# Mutating a minibinder against a Streptomyces SUKH-3 immunity protein

The surface that this binder covers on its target, a SUKH-3 immunity protein from Streptomyces, is made mostly of loops, with contributions from strands and helices. It mixes acidic side chains with aromatic rings, other nonpolar groups and exposed backbone.

Target sequence: MRFPSTRQEAEAWFRRYGWSPERDIGAEADVLVQKAREQAAEYGVSYVVSEFARDFIRSFGGLRILFDDSPENHFVAKPGFAYKGGAEGIEEFSGELGESLFPLGFDTYDGAVMLVDGRGRFFLMHHTGNYYLGDDALQAVTNFMTADMQDAEDFYV

The starting minibinder, 63 residues long: MKREDIKKLIAGLSPEEREELRAIARDVVENGIAIFPKSKILKPYYHPIRNKKTAEIILEELA

The predicted pose of the binder on its target:
């Protein structure tokens, strides 16, 4: 069984893994955000945390959403997965956009990182390039899962 | 993925890996969904090779 190709079916899929439209993990989101900031600070990087990032983490934070029946292949909604190369990549990408970026989660299979900027635009950072996922959180997670994305270069300043 | 990067990826694949890549790209184009690659070389490219525009280019380059 694999992640579906339609948004309506995608919402049903997210519910299988603990998501709901009313989901709000409250103070747990602040813990996740703070951990990400502390990890980035170890590399001399300071994240700006927008309301868009906090809203996403309240909604999806801590979830592990499988792509298919494979237990190793999933999206993890944890902002604190920053390592030296990742934090530097986010900082470089932020500079190209002219906007702050905050990591929302990552793919455990190929390391793709989902990000949101200070304007509420969602992106995917990957070693093959940076991509745009949209400006609606639920659609952006859907597009992350289906790879329905375009080159982020169209958004560079 | 840009076409040049796709060509570079394909050039580094064995015949078996090219067949796997072709099957993934065909699945994306025909069904709008993709199977996950089993080869170690293709695994790091799992996201972009599932994109429809990229899959179309892959099929052109493997033709």

All structures and binding outcomes here come from a model that predicts structure, and none has been measured.

The binder's third helix lies at the centre of the interface, with loop residues reaching out to the edges. Each round mutates the best design so far. Mutated residues always belong to the binder, and the partners they contact belong to the target.

## Round 1: serine in place of Ile33, asparagine in place of Phe36

Both positions are in a loop. Ile33 rests against the target's Arg2, and Phe36 against Asp68, Asn73 and Tyr109. With serine and asparagine, predicted affinity is higher, and both are kept.

Ser33 stays against Arg2 and adds a hydrogen bond to it, while Asn36 only grazes its neighbours. Small polar side chains may suit this largely polar edge, though neither mutation is tested alone.

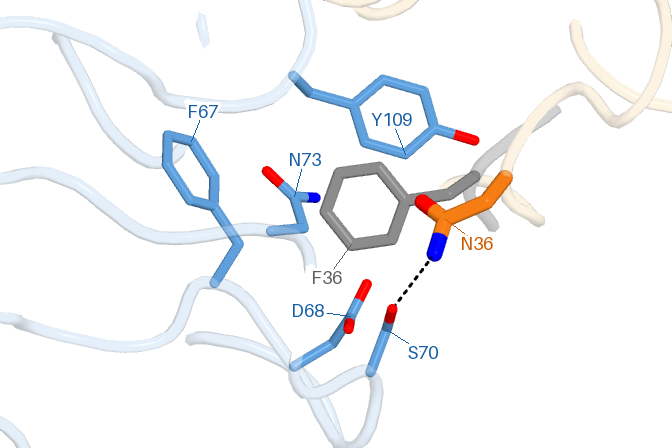
Asparagine in place of Phe36, with the old side chain gray, the new one orange, and target residues including Asp68, Asn73 and Tyr109 blue. These views use one predicted model apiece and draw its polar contacts as dashes; some don't hold up in repeat predictions, and the text doesn't count them.

## Round 2: histidine in place of Thr54

Thr54, in the fourth helix, has no lasting contact with the target. Histidine here is predicted to weaken binding greatly and is dropped. The model cannot place the variant reliably, so contacts offer no explanation.

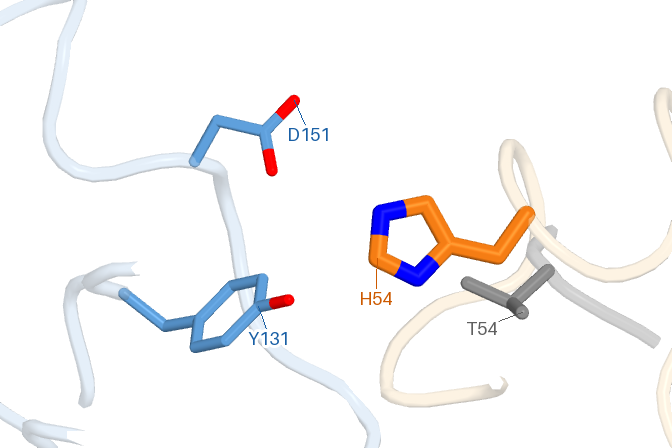
Histidine in place of Thr54, near the target's Tyr131 and Asp151.

## Round 3: lysine in place of Arg22, isoleucine in place of His47

Arg22, in the second helix, has no regular partner. His47, in the third, nestles among Phe67, Ala112, Leu124 and Phe144, and hydrogen bonds to Asp107, Asp110 and the Phe144 backbone. The modelled interaction gets much weaker, and both mutations are discarded.

No dependable binding arrangement emerges. Losing His47 is the likelier cause, since an isoleucine side chain cannot form hydrogen bonds.

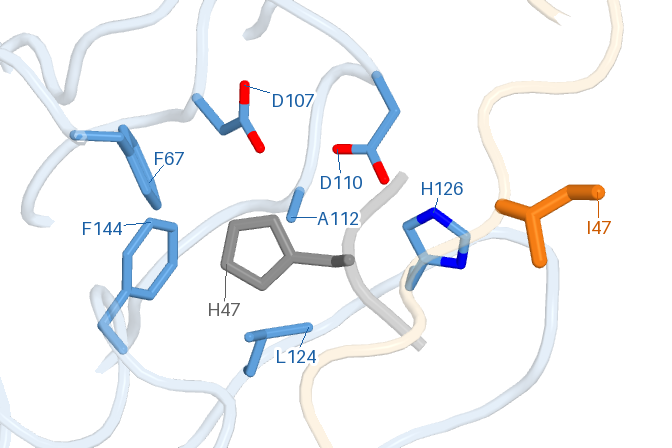
Isoleucine in place of His47, overlaid on the earlier complex among the target's Asp107, Asp110 and Phe144.

## Round 4: isoleucine in place of Asn51

From the loop after the third helix, Asn51 hydrogen bonds to the backbone of Ala147 and Met149. With isoleucine the design is far less likely to bind, by the model, so asparagine stays.

The variant's placement is uncertain. Exposed backbone needs polar partners, and the likely problem is that a hydrocarbon cannot stand in for an amide.

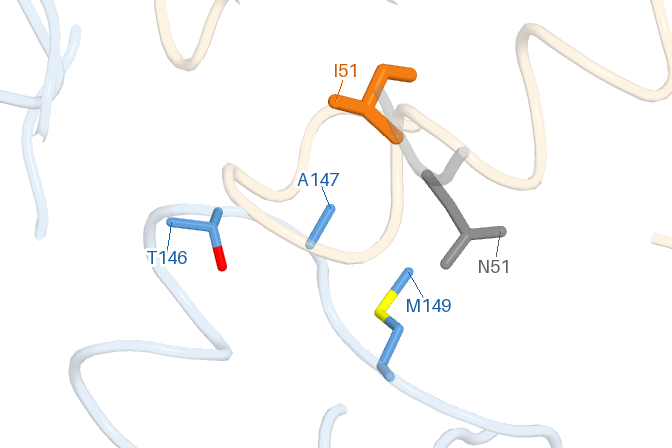
Isoleucine in place of Asn51, overlaid on the earlier complex beside the target's Ala147 and Met149.

## Round 5: isoleucine in place of Pro37, aspartate in place of Arg50

Loop residue Pro37 lies against Tyr109 and bonds to it through its own backbone. Arg50, in the third helix, touches Phe67 and hydrogen bonds to the Met145 backbone. Predicted affinity is much lower, and neither change is kept.

The model settles on no clear complex. Aspartate is short and cannot donate arginine's hydrogen bond, but removing proline might also loosen the loop.

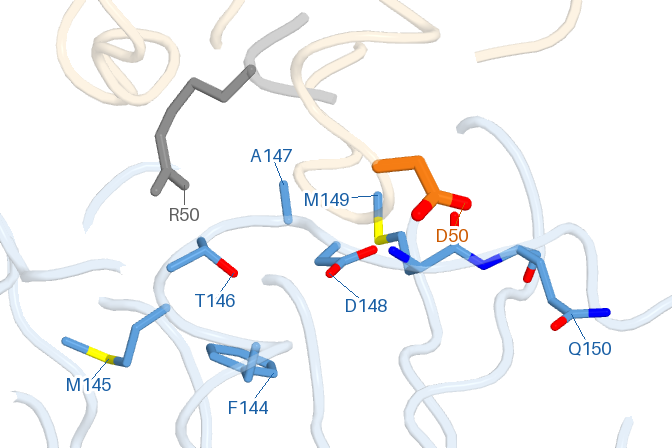
Aspartate in place of Arg50, overlaid on the earlier complex near the target's Phe144, Met145 and Ala147.

## Round 6: tyrosine in place of Pro48

Pro48, in the third helix, sits against His126 and Thr128. Tyrosine makes the modelled interaction far weaker and is rejected. Its contacts cannot be read with confidence, but a large ring plausibly crowds a space that suits compact proline.

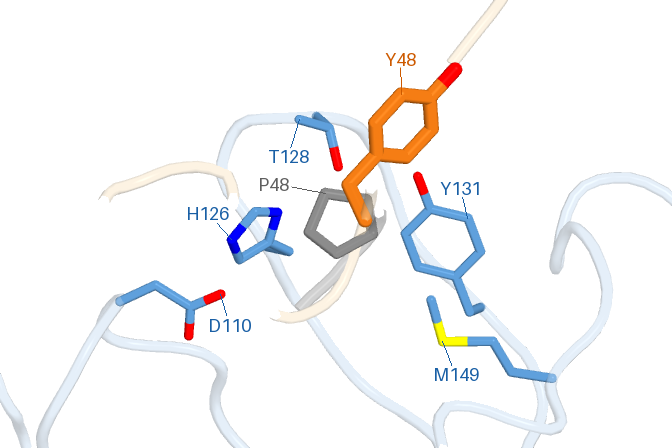
Tyrosine in place of Pro48, with the target's His126, Thr128 and Tyr131.

## Round 7: asparagine in place of Lys2, methionine in place of Arg50

Near the binder's amino terminus, Lys2 forms salt bridges with Asp151 and Glu153. Arg50 still meets Phe67 and the Met145 backbone. The pair of mutations is predicted to weaken binding sharply and is set aside.

There is no trustworthy complex to inspect. Each change removes a positive charge facing an acidic target, so either could contribute.

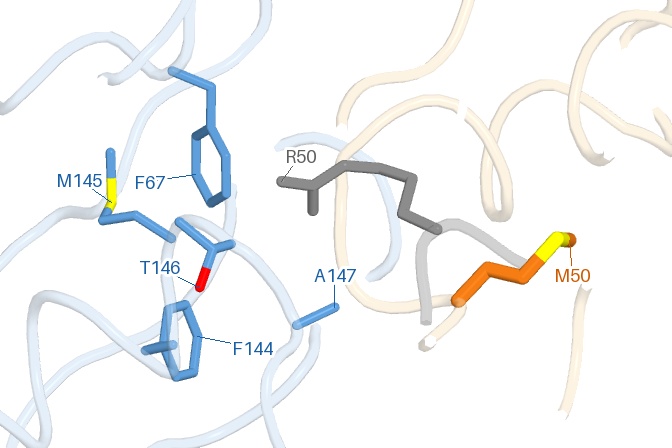
Methionine in place of Arg50, overlaid on the earlier complex by the target's Phe67 and Met145.

## Round 8: isoleucine in place of Lys43

Lys43, in the third helix, leans on Tyr109. Isoleucine is predicted to strengthen binding, and it joins Ser33 and Asn36 in the best design so far.

Ile43 meets the same ring, while the binder's Arg50 loses its contact with Phe67. A compact, branched hydrocarbon may cover the tyrosine better than flexible, charged lysine does.

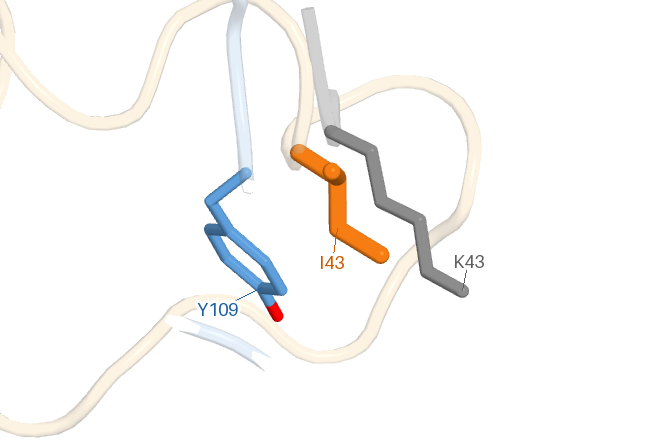
Isoleucine in place of Lys43, beside the target's Tyr109.

## Round 9: serine in place of Asn36, methionine in place of Arg50

Asn36 now hydrogen bonds to Asp68 and touches Tyr109, and Arg50 retains its bond to the Met145 backbone. By the model, the double mutant is much less likely to bind, so it is dropped.

Its position on the target is unresolved. Methionine cannot replace arginine's hydrogen bond, a possible cause shared with round 7, though serine may also fall short of Asp68.

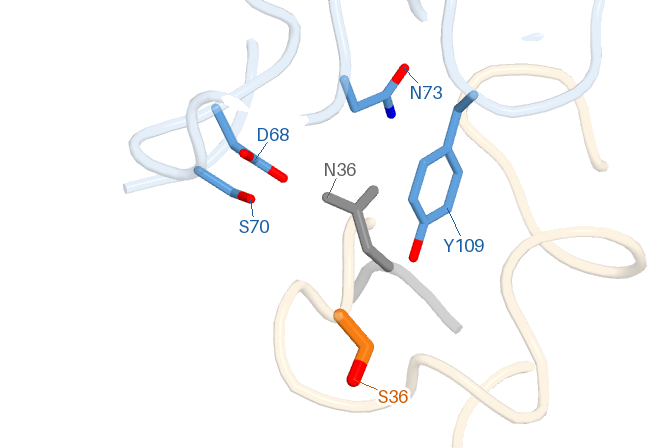
Serine in place of Asn36, overlaid on the earlier complex near the target's Asp68 and Tyr109.

## Round 10: asparagine in place of Lys38, tyrosine in place of Ile43

Loop residue Lys38 has no persistent partner, and Ile43 rests on Tyr109. Predicted affinity is lower, and both mutations are left behind.

Asn38 also lacks a partner, and Tyr43 still meets Tyr109. That target ring gains a hydrogen bond from the binder's Asn36 but loses both packing and hydrogen bonding with Pro37. The bulkier residue at 43 may disturb the neighbouring loop, as might the change at 38.

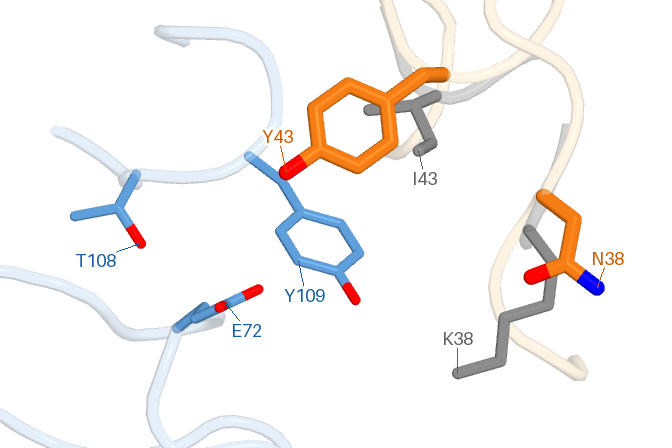
Tyrosine in place of Ile43 and asparagine in place of Lys38, with the target's Glu72, Thr108 and Tyr109.

## Round 11: histidine in place of Thr54

The mutation from round 2 returns in a design carrying Ile43, where Thr54 still has no stable partner. The modelled interaction again gets much weaker, and threonine stays. With no reliable placement, the cause remains unclear.

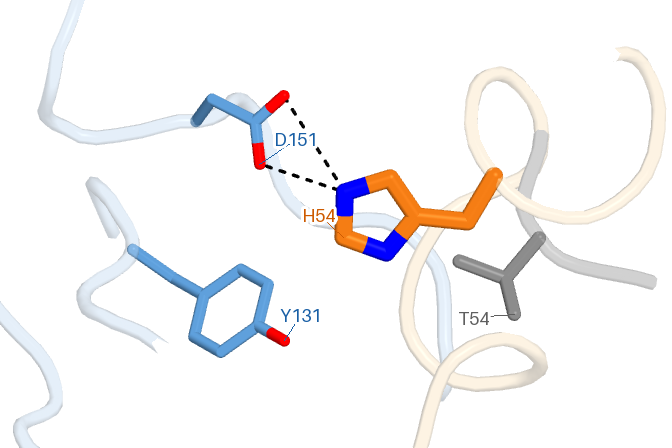
Histidine in place of Thr54, shown with the target's Tyr131 and Asp151.

## Round 12: phenylalanine in place of Ile43, histidine in place of Tyr46

Ile43 touches Tyr109. A helical turn away, Tyr46 fits against Phe67, Asn73, Tyr109 and Asp110, hydrogen bonding to Asn73 and, through its backbone, to Asp110. Predicted affinity falls steeply, and the pair is rejected.

The model finds no convincing fit. Smaller histidine probably cannot span tyrosine's partners, although phenylalanine may share the blame.

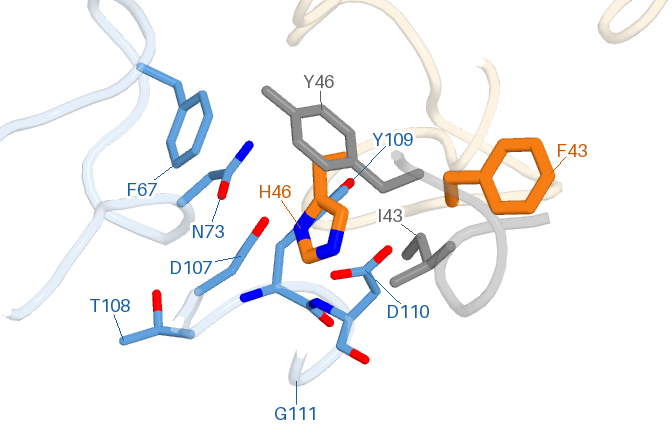
Histidine in place of Tyr46 and phenylalanine in place of Ile43, overlaid on the earlier complex by the target's Phe67, Asn73 and Tyr109.

## Round 13: glutamate in place of Asp5

Asp5, in the first helix, makes no sustained contact, and glutamate merely lengthens it by one carbon. The change is predicted to weaken binding greatly and is not kept.

Glu5 brushes Thr128, and the binder's Arg50 loses its bond to the Met145 backbone. That loss may matter, but the contacts do not show how so mild a mutation causes it.

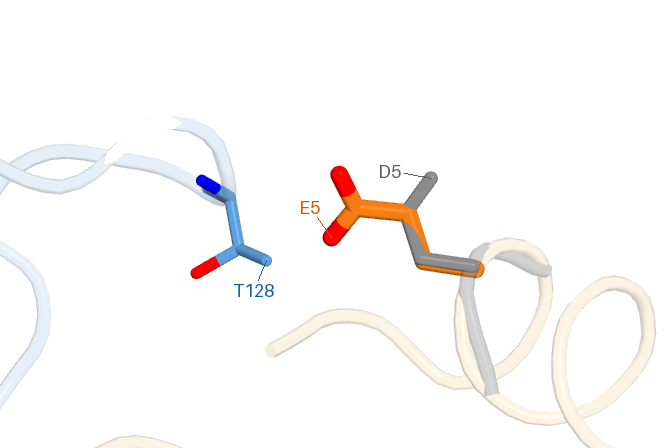
Glutamate in place of Asp5, near the target's Thr128.

## Round 14: serine in place of Asp27, aspartate in place of Asn51

Asp27, in the second helix, forms a salt bridge with the target's Arg2. Asn51 bonds to the backbone of Ala147 and Met149. The model rates this variant far less likely to bind, and it is discarded.

No clear complex results. Aspartate, like isoleucine in round 4, lacks asparagine's side-chain hydrogen bond donor, which could explain both outcomes. Removing the salt bridge may add to the cost.

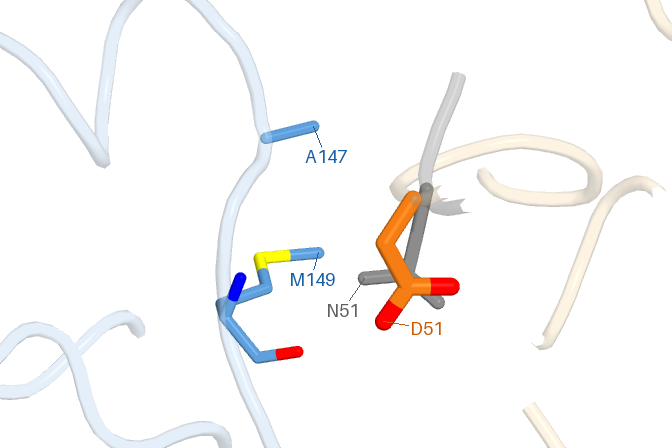
Aspartate in place of Asn51, overlaid on the earlier complex beside the target's Ala147 and Met149.

## Round 15: asparagine in place of Lys2, methionine in place of Ile43

The binder's Lys2 pairs with Asp151 and Glu153, while Ile43 lies on Tyr109. Predicted affinity is far lower, so both original residues stay.

Met43 still reaches Tyr109, but Asn2 holds on to nothing. The lost salt bridges are the visible suspect, though flexible methionine may also fit less well.

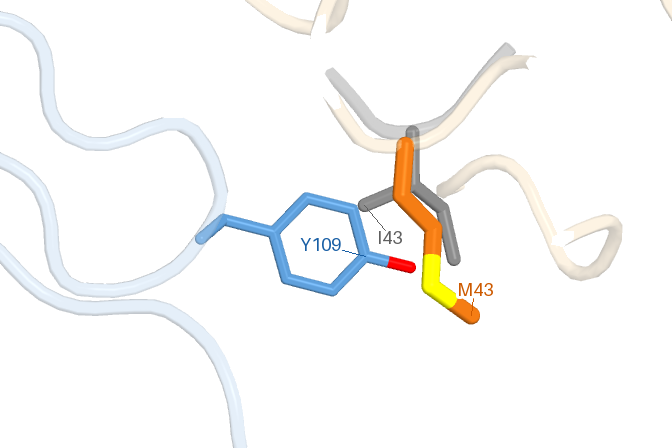
Methionine in place of Ile43, beside the target's Tyr109.

## Round 16: isoleucine in place of His47

His47, which hydrogen bonds to Asp107, Asp110 and the Phe144 backbone, now changes alone. The modelled interaction becomes much weaker, and histidine is retained.

Ile47 fits against Phe67, Asp107, Asp110 and Leu124 and keeps the backbone bond to Asp110, but the side-chain hydrogen bonds vanish. Filling this pocket is apparently not enough when its polar groups go unsatisfied.

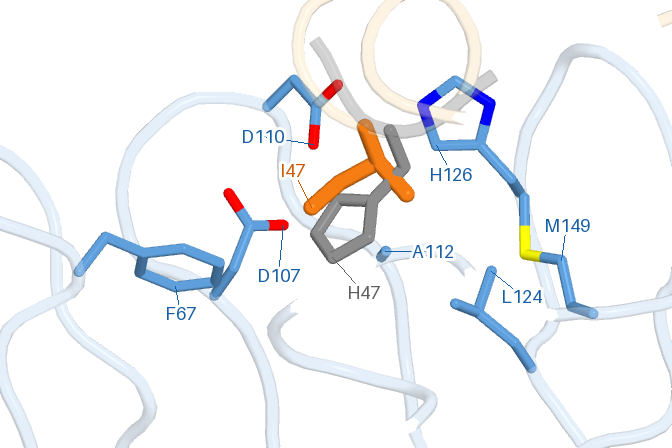
Isoleucine in place of His47, among the target's Phe67, Asp107, Asp110 and Leu124.

## Round 17: lysine in place of Pro44, histidine in place of Thr54

Pro44, in the third helix, hydrogen bonds through its backbone to His126 and His127. Thr54 has no consistent partner. Together the mutations are predicted to strengthen binding, and both are carried forward.

Lys44 preserves the backbone bonds, and His54 settles against Tyr131. Elsewhere the binder's Asp27 loses its salt bridge to Arg2, and Pro37 its hydrogen bond to Tyr109. Histidine alone fares badly on this same design in round 11, so its effect appears to depend on position 44. Lysine might relax the helix or add useful charge, but it is never tested alone.

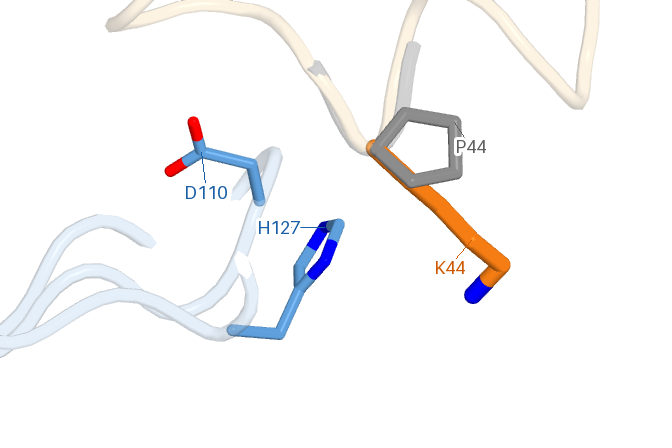
Lysine in place of Pro44, with the target's Asp110 and His127.

## Round 18: leucine in place of Ile43, valine in place of Arg50

Ile43 contacts Tyr109, while Arg50 bonds to the Met145 backbone and now touches Ala147. Predicted affinity is much lower, and the best design so far stands.

The model cannot position this variant with confidence. Valine, like the aspartate and methionine tried here, cannot donate arginine's hydrogen bond, although leucine's share of the effect is unknown.

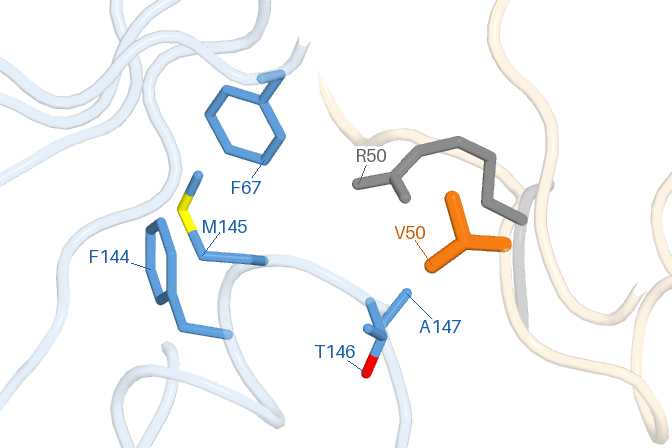
Valine in place of Arg50, overlaid on the earlier complex near the target's Met145 and Ala147.

## The final design

The best design overall comes from round 17 and carries Ser33, Asn36, Ile43, Lys44 and His54. Its predicted affinity is far higher than that of the starting design, and the model is confident in its interface.

Final sequence: MKREDIKKLIAGLSPEEREELRAIARDVVENGSAINPKSKILIKYYHPIRNKKHAEIILEELA

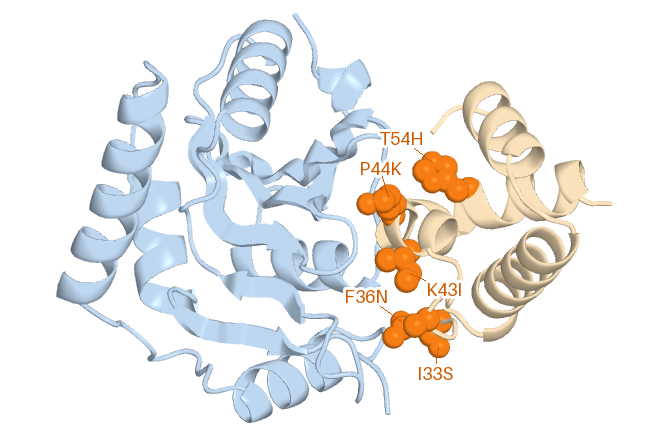
The whole final complex, with the target pale blue, the binder pale orange and the side chains that differ from the start as orange spheres.

## What this target wants from a binder

The predictions favor precise hydrogen bonding from the binder's third helix and the loop after it. The clearest evidence supports histidine at 47, facing the target's Asp107 and Asp110, asparagine at 51, facing exposed backbone, and compact proline at 48. Tyrosine at 46 and arginine at 50 also appear important, as does lysine at 2 opposite the target's Asp151 and Glu153, although these are changed only in pairs.

Around that core, the model favors isoleucine at 43 against the target's Tyr109, and small polar residues at 33 and 36, taken together. It favors histidine at 54 only alongside lysine at 44.

The predictions argue against trading the hydrogen bond donors at 47, 50 and 51 for nonpolar side chains, placing acids at 50 or 51, or adding bulk at 48. Even a conservative change outside the interface, such as glutamate in place of Asp5, can carry a large predicted cost.